The target is a DUF2239 domain-containing protein from Pseudomonadota: MPSPTHPPETTHHPAASSRGIRLLDRHWAWLDAQPIGAGATLRRLVERARRDIDGCYRKAAAKEACYFHMRDAAGDRPQFEEAARALFADDYPRLRQCIAAWPDDVRTRIEAMLATADGAA

The starting design is a 63-residue minibinder: PSPRFRFFAAMELVKSRILRGEITLEEIAEMLKPVVTPSNRAEARRELAEQGLDDEEIDEVLA

Predicted complex (target, then binder):
């Protein structure tokens, strides 16, 4: 079973290498509870993130672009604030309700941007 | 846009840019300065902590 210990206290030799990383207490608590241990868990998480990160970046960037389009095209319309909140919450049914009365060309571009954000992950 | 919304939007943009690795602590401070007030400072701290910043980093951002 994995050790729940915080970072090891081992002496660092000049020729050996490991690097200290400061994490928050809640991060260590969770890592130390994992059955395979904190080190193996963290290496696994980093490897998975490294493989998947481009999709996450693209989705976040597409949502930001969509927000700016909405602000520029509809920032003074009723329900703009609610629409933006729905966008950031990934609540697309709510977002579509909020923008239903916006001009067709504005809504069409939003839908295209949502398709990009949804598919990028 | 309302003051609450301006805070919300700035924080969401900060969170997006943190996720993408496209923002520094100095830039976060610049984006949040116009929207953080004494009344929402605790909320800003909680949001930044959820993004992985430690207390020293948050203190720097919200200074």
């Amino acid at each position: 079973m994995p050790s729940p210990t915080h970072p090891p206290e081992t002496t660092h030799h000049p020729a050996a290498s490991s690097r200290g990383i400061r994490l928050l207490d809640r991060h260590w608590a969770w890592l130390d509870a994992q059955p395979i241990g904190a080190g193996a868990t963290l290496r696994r998480l980093v490897e998975r993130a490294r493989r998947d990160i481009d999709g996450c970046y693209r989705k976040a960037a597409a949502k930001e672009a969509c927000y700016f389009h909405m602000r520029d095209a509809a920032g003074d319309r009723p329900q703009f604030e609610e629409a933006a909140r729905a966008l950031f919450a990934d609540d697309y049914p709510r977002l579509r309700q909020c923008i239903a009365a916006w001009p067709d060309d504005v809504r069409t571009r939003i839908e295209a941007m949502l398709a990009t954000a949804d598919g990028a992950a | 846009p309302s003051p609450r919304f301006r805070f919300f939007a700035a924080m969401e943009l900060v969170k997006s840019r943190i996720l993408r690795g496209e923002i520094t602590l100095e830039e976060i401070a610049e984006m949040l300065k116009p929207v953080v007030t004494p009344s929402n400072r605790a909320e800003a701290r909680r949001e930044l902590a959820e993004q992985g910043l430690d207390d020293e980093e948050i203190d720097e951002v919200l200074a």

The site is mostly helical, mixing aromatic target residues (Tyr57, Tyr67, Phe68, Phe80, Phe88) with charged ones (Glu64, Glu81, Arg85). The binder lays its first helix across them, while its third helix reaches the target's Arg26. Every structure and binding outcome here is computed, not measured. Mutations are always in the binder, and each design is compared with the baseline, the best one so far.

Q: What would you expect L19F to do to binding?

A: Probably strengthen it. The binder's Leu19 only grazes the target's Cys56, Tyr57 and Ala60, whereas Phe19 rests against all three. The larger, flat ring seems to fill space that leucine leaves open. L19F joins the baseline.

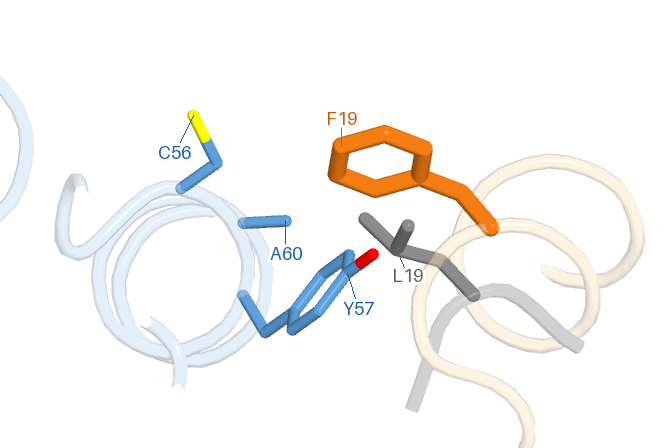
L19F beside the target's Cys56, Tyr57 and Ala60, with the old side chain gray, the new one orange and target residues blue. Only one of the repeated predictions is pictured each time, with dashes for its possible hydrogen bonds; the discussion ignores those that don't recur across predictions.

Q: After S2N/F8Y, how well does the binder bind?

A: Probably about as well as before. Asn2 loses serine's hydrogen bonds to the target's Glu81. Tyr8 keeps phenylalanine's packing against the target's Arg85 and Phe88, and the binder's Leu13 now reaches Phe88 too. Losses and gains may cancel, and the baseline stays.

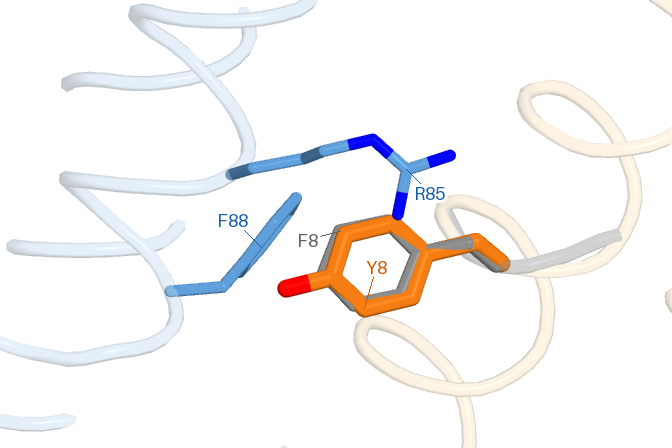
F8Y with the target's Arg85 and Phe88.

Q: Does F19W weaken the interaction?

A: Yes, the prediction is much weaker. Trp19 still meets the target's Cys56 and Tyr57 but loses Ala60. With leucine apparently too small and tryptophan too bulky, this spot seems sized for a single ring.

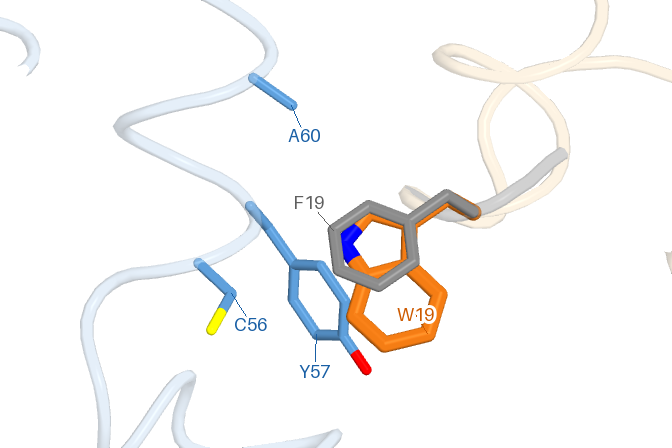
F19W with the target's Cys56, Tyr57 and Ala60.

Q: What should R4H/E12R/E56G do to binding?

A: Probably weaken it a great deal. His4 gains a hydrogen bond to the target's Arg85, and Arg12 lies against Phe88 as glutamate did, but Gly56 gives up a salt bridge to the target's Arg22. That loss, glycine's tendency to loosen helices or the charge reversal at position 12 could each contribute.

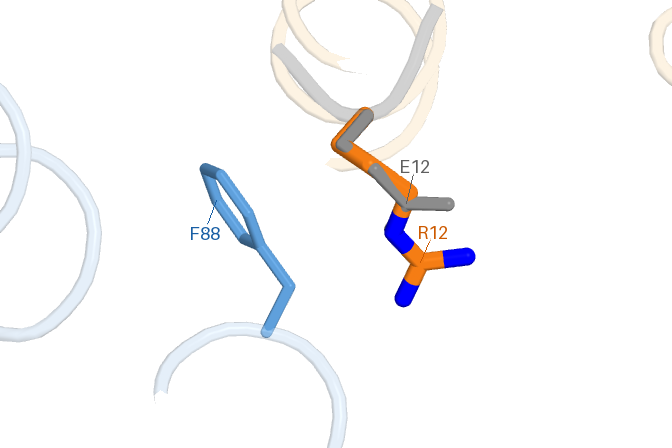
E12R with the target's Phe88.

Q: How well does the binder bind after F5L/L13I/F19L?

A: Probably far less well. The binder's Phe5 spans the target's Phe80, Glu81, Ala84 and Arg85, while Leu5 reaches only the first two. Ile13 keeps leucine's partners, Leu19 barely reaches its patch, and Ser2 loses its backbone hydrogen bond to Glu81. Removing two rings plausibly thins the packing at both ends of the helix.

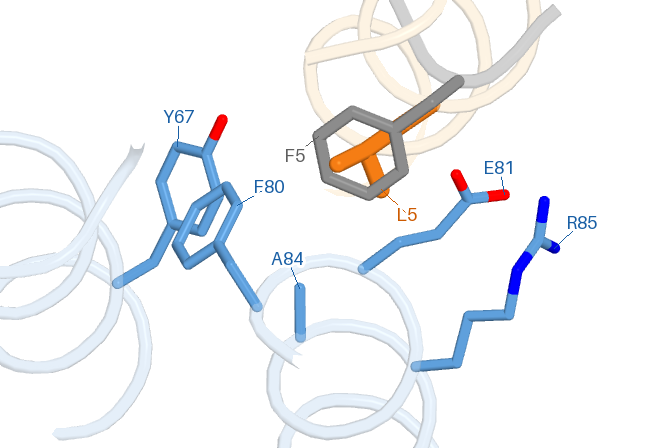
F5L with the target's Tyr67, Phe80, Glu81, Ala84 and Arg85.

Q: Does L13M/R17K/G52K weaken the interaction?

A: Yes, severely in the prediction, which no longer places the binder reliably. In the baseline, Leu13 nestles against the target's Glu64, Tyr67 and Phe68, Arg17 forms a salt bridge with Glu64, and Gly52 skims Leu24, Arg26 and His27. Even mild-looking swaps may disturb this arrangement, though no single mutation can be blamed.

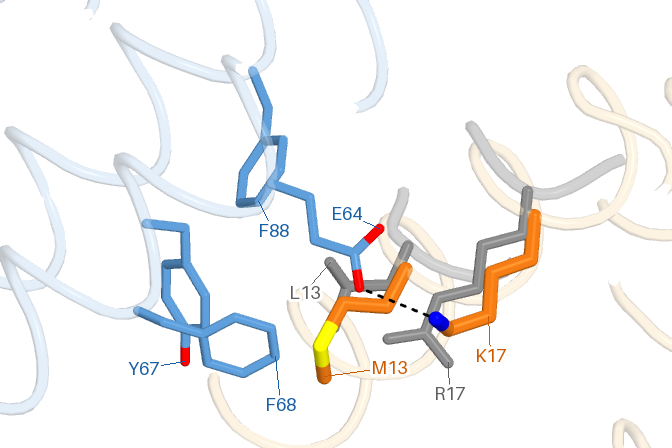
L13M and R17K with the target's Glu64, Tyr67, Phe68 and Phe88.

Q: What would you expect from L13F/F19W/E56Q?

A: Probably much weaker binding, with no dependable model of the complex. F19W is already costly alone. Phe13 might also crowd the target's Tyr67 and Phe68, and neutral Gln56 cannot make glutamate's salt bridge to the target's Arg22.

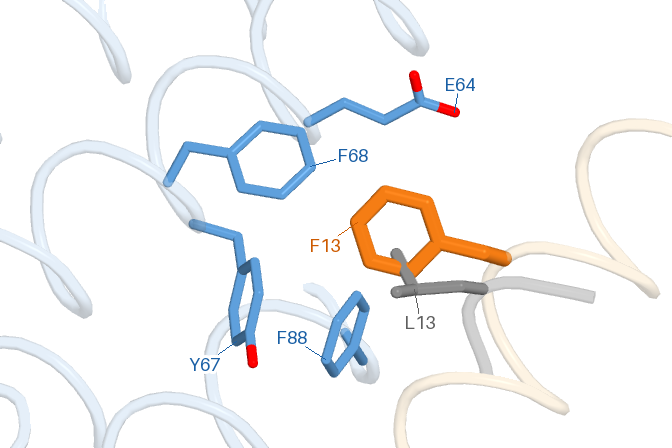
L13F with the target's Glu64, Tyr67, Phe68 and Phe88.

Q: After R4Y, how well does the binder bind?

A: Probably less well than before. Arginine and tyrosine both merely brush the target's Arg85, so the contacts do not explain the drop.

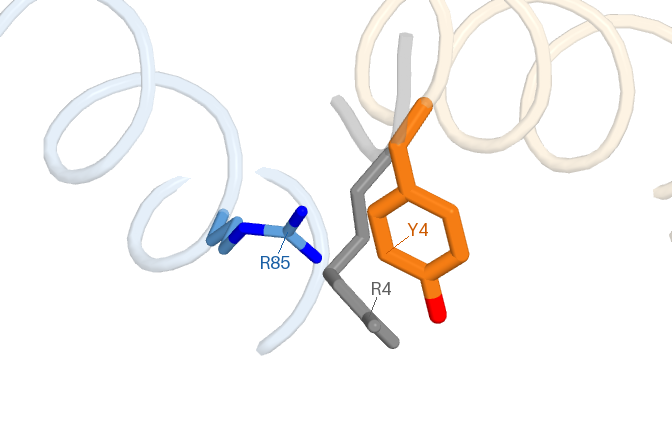
R4Y with the target's Arg85.

Q: Does S2R/L13Y weaken the interaction?

A: Yes, it is predicted to weaken sharply. Arg2 loses serine's hydrogen bonds to the target's Glu81 and forms no salt bridge in return. Tyr13 keeps the target's Glu64 and Phe68 but loses Tyr67. Since the S2N design sheds the same hydrogen bonds at little overall cost, the bulky ring at position 13 is the likelier cause.

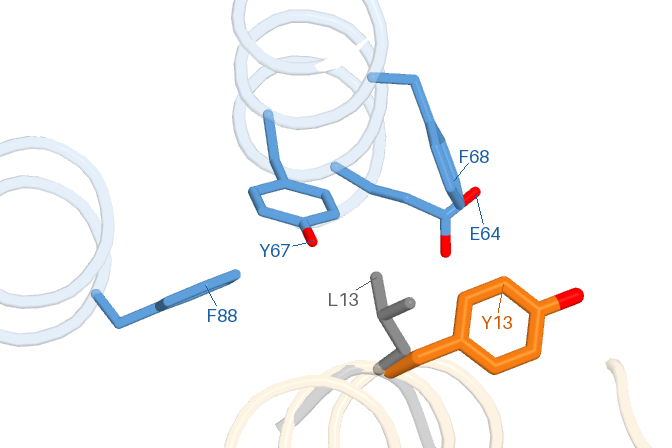
L13Y with the target's Glu64, Tyr67, Phe68 and Phe88.

Q: What is F5Y/F8Y/R17L likely to do to binding?

A: Probably weaken it greatly, and the binder's position becomes uncertain. Leu17 cannot replace arginine's salt bridge to the target's Glu64, and Tyr5 brings a hydroxyl to the largely nonpolar patch around Phe80. F8Y, tolerated earlier alongside S2N, is less suspect.

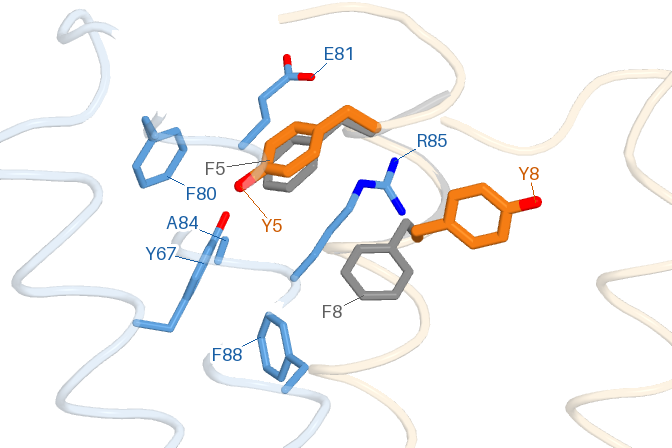
F5Y and F8Y, laid onto the earlier design's pose, with the target's Tyr67, Phe80, Glu81, Ala84, Arg85 and Phe88.

Q: With F8R/A9L, how well does the binder bind?

A: Probably less well. Arg8 abandons phenylalanine's contacts with the target's Arg85 and Phe88, perhaps repelled by Arg85's like charge. Leu9 packs against the target's Tyr67 and Phe88 where alanine only grazed Tyr67, but the binder's Leu13 loses Tyr67 in exchange.

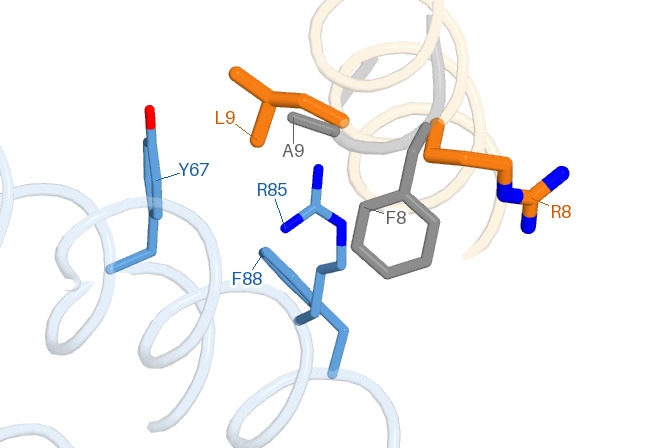
A9L and F8R with the target's Tyr67, Arg85 and Phe88.

Q: Does R4Q/F5I weaken the interaction?

A: Yes, the computed loss is large. Gln4 remains as marginal to the target's Arg85 as arginine was. Ile5 keeps only Glu81 of phenylalanine's target partners, although the binder's Ala9 settles against Tyr67. A short, branched side chain seems unable to cover the ring's footprint.

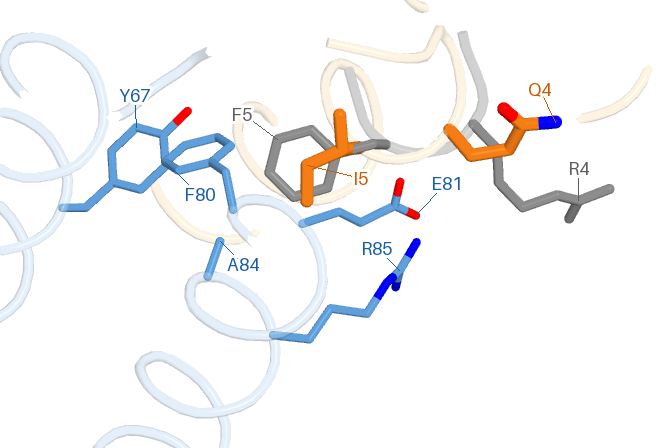
F5I and R4Q with the target's Tyr67, Phe80, Glu81, Ala84 and Arg85.

Q: What would you expect F5Y/F8E to do?

A: Probably weaken binding a great deal. Tyr5 gains a hydrogen bond to the target's Tyr67 but stops packing against Arg85. Glu8 forms a salt bridge with Arg85 but leaves Phe88. The new polar bonds apparently fail to repay the lost packing.

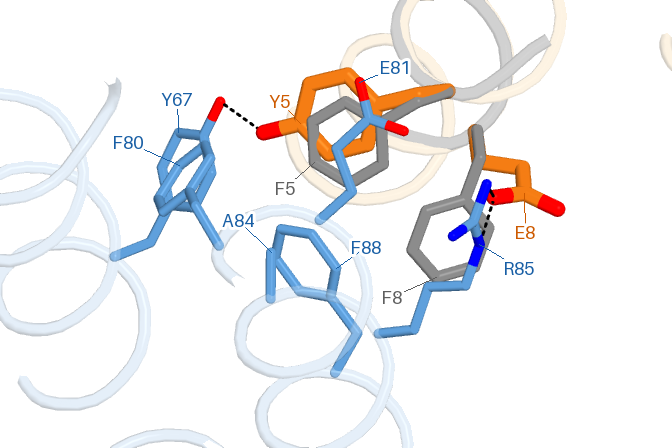
F5Y and F8E with the target's Tyr67, Phe80, Glu81, Ala84, Arg85 and Phe88.

Q: After E22V/A49E, how well does the binder bind?

A: Probably better than before. The binder's position 22 has no lasting target contact either way, and Glu49 keeps alanine's backbone hydrogen bond to the target's Arg26. A negative charge near that arginine might help, but the contacts show no cause. Both mutations enter the baseline.

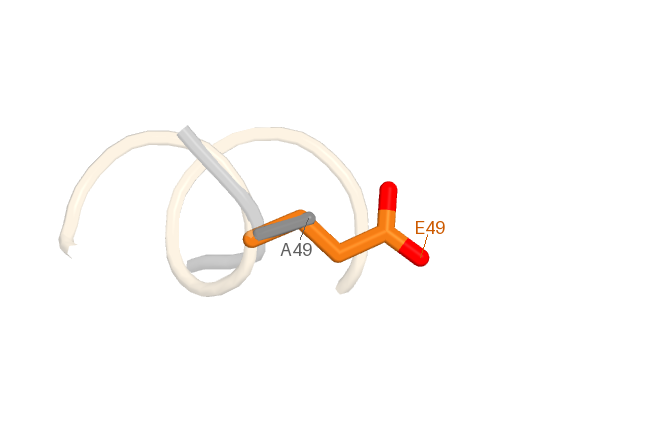
A49E, with no target residue close enough to be drawn.

Q: Does A9L/E49V weaken the interaction?

A: No, predicted binding is essentially unaffected, so the baseline stays. Leu9 again gains the target's Tyr67 and Phe88 while the binder's Leu13 loses Tyr67, which suggests an even trade and points to F8R in the earlier pairing. Val49 retains the backbone bond to the target's Arg26, casting doubt on any need for charge there.

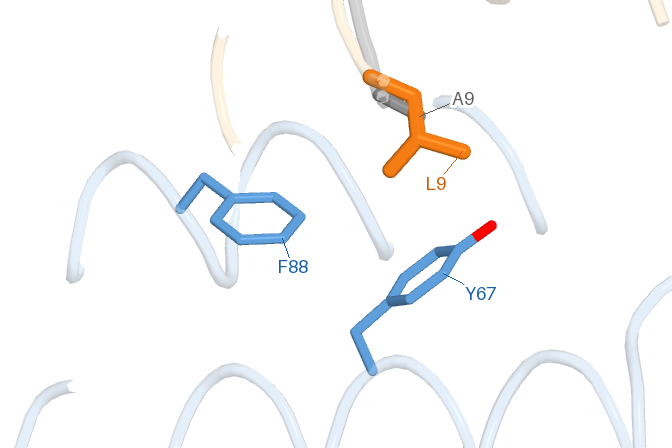
A9L with the target's Tyr67 and Phe88.

Q: What should P1M/I18L/E47L do to binding?

A: Probably strengthen it. Pro1 hardly reaches the target's Glu81, whereas the longer, flexible Met1 lies against Arg71 and Phe80. The binder's Phe5 also picks up packing with Arg85, and Ser16 a hydrogen bond to Glu64. Positions 18 and 47 make no steady target contact before or after. Methionine offers the most direct explanation, though it is never tested alone. All three mutations are kept.

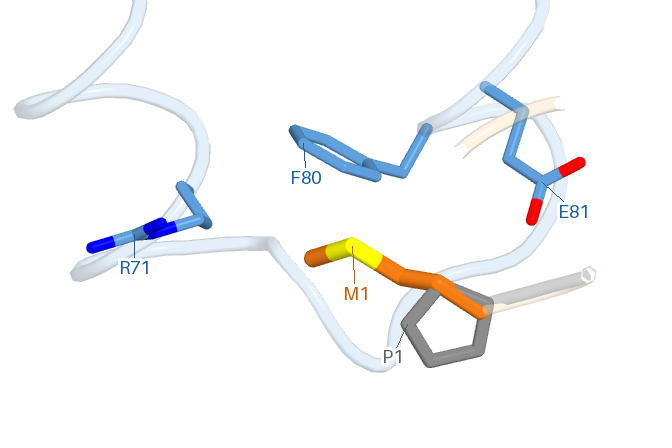
P1M with the target's Arg71, Phe80 and Glu81.

The best design overall carries P1M/I18L/L19F/E22V/E47L/A49E and is predicted to bind far better than the start, with a confidently modelled interface: MSPRFRFFAAMELVKSRLFRGVITLEEIAEMLKPVVTPSNRAEARRLLEEQGLDDEEIDEVLA

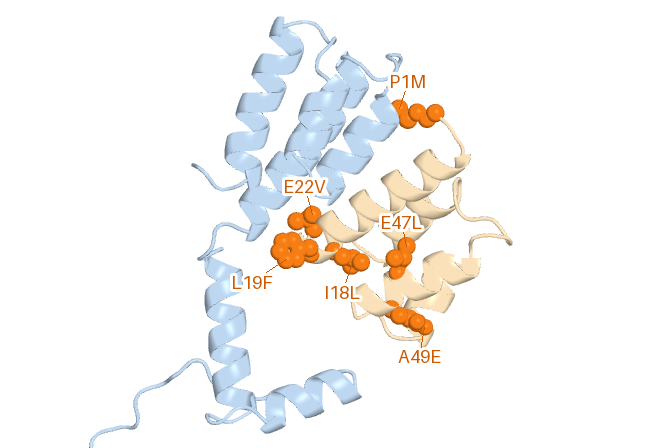
The final complex, with the target pale blue, the binder pale orange and side chains that differ from the start as orange spheres.

For this target, the predictions favor a helix carrying closely fitted nonpolar side chains. The clearest case is the binder's Phe19, which beats both leucine and tryptophan against the target's Cys56, Tyr57 and Ala60. They also favor Phe5 over the target's Phe80 and Ala84, an aromatic ring at position 8 against Arg85 and Phe88, and Leu13 beside Tyr67 and Phe68, though that evidence comes from combined mutations. Met1 may usefully extend the packing.

Around this core, the best model keeps the binder's Arg17 and Arg20 paired with the target's Glu64, Ser16 hydrogen-bonded to the same residue, Ser2 bonded to Glu81, and the backbone of position 49 bonded to Arg26. The predictions argue against tryptophan at binder position 19, tyrosine at 4, charge at 8 and replacing Phe5 or Leu13, and they give no support to trading aromatic packing for a new polar bond.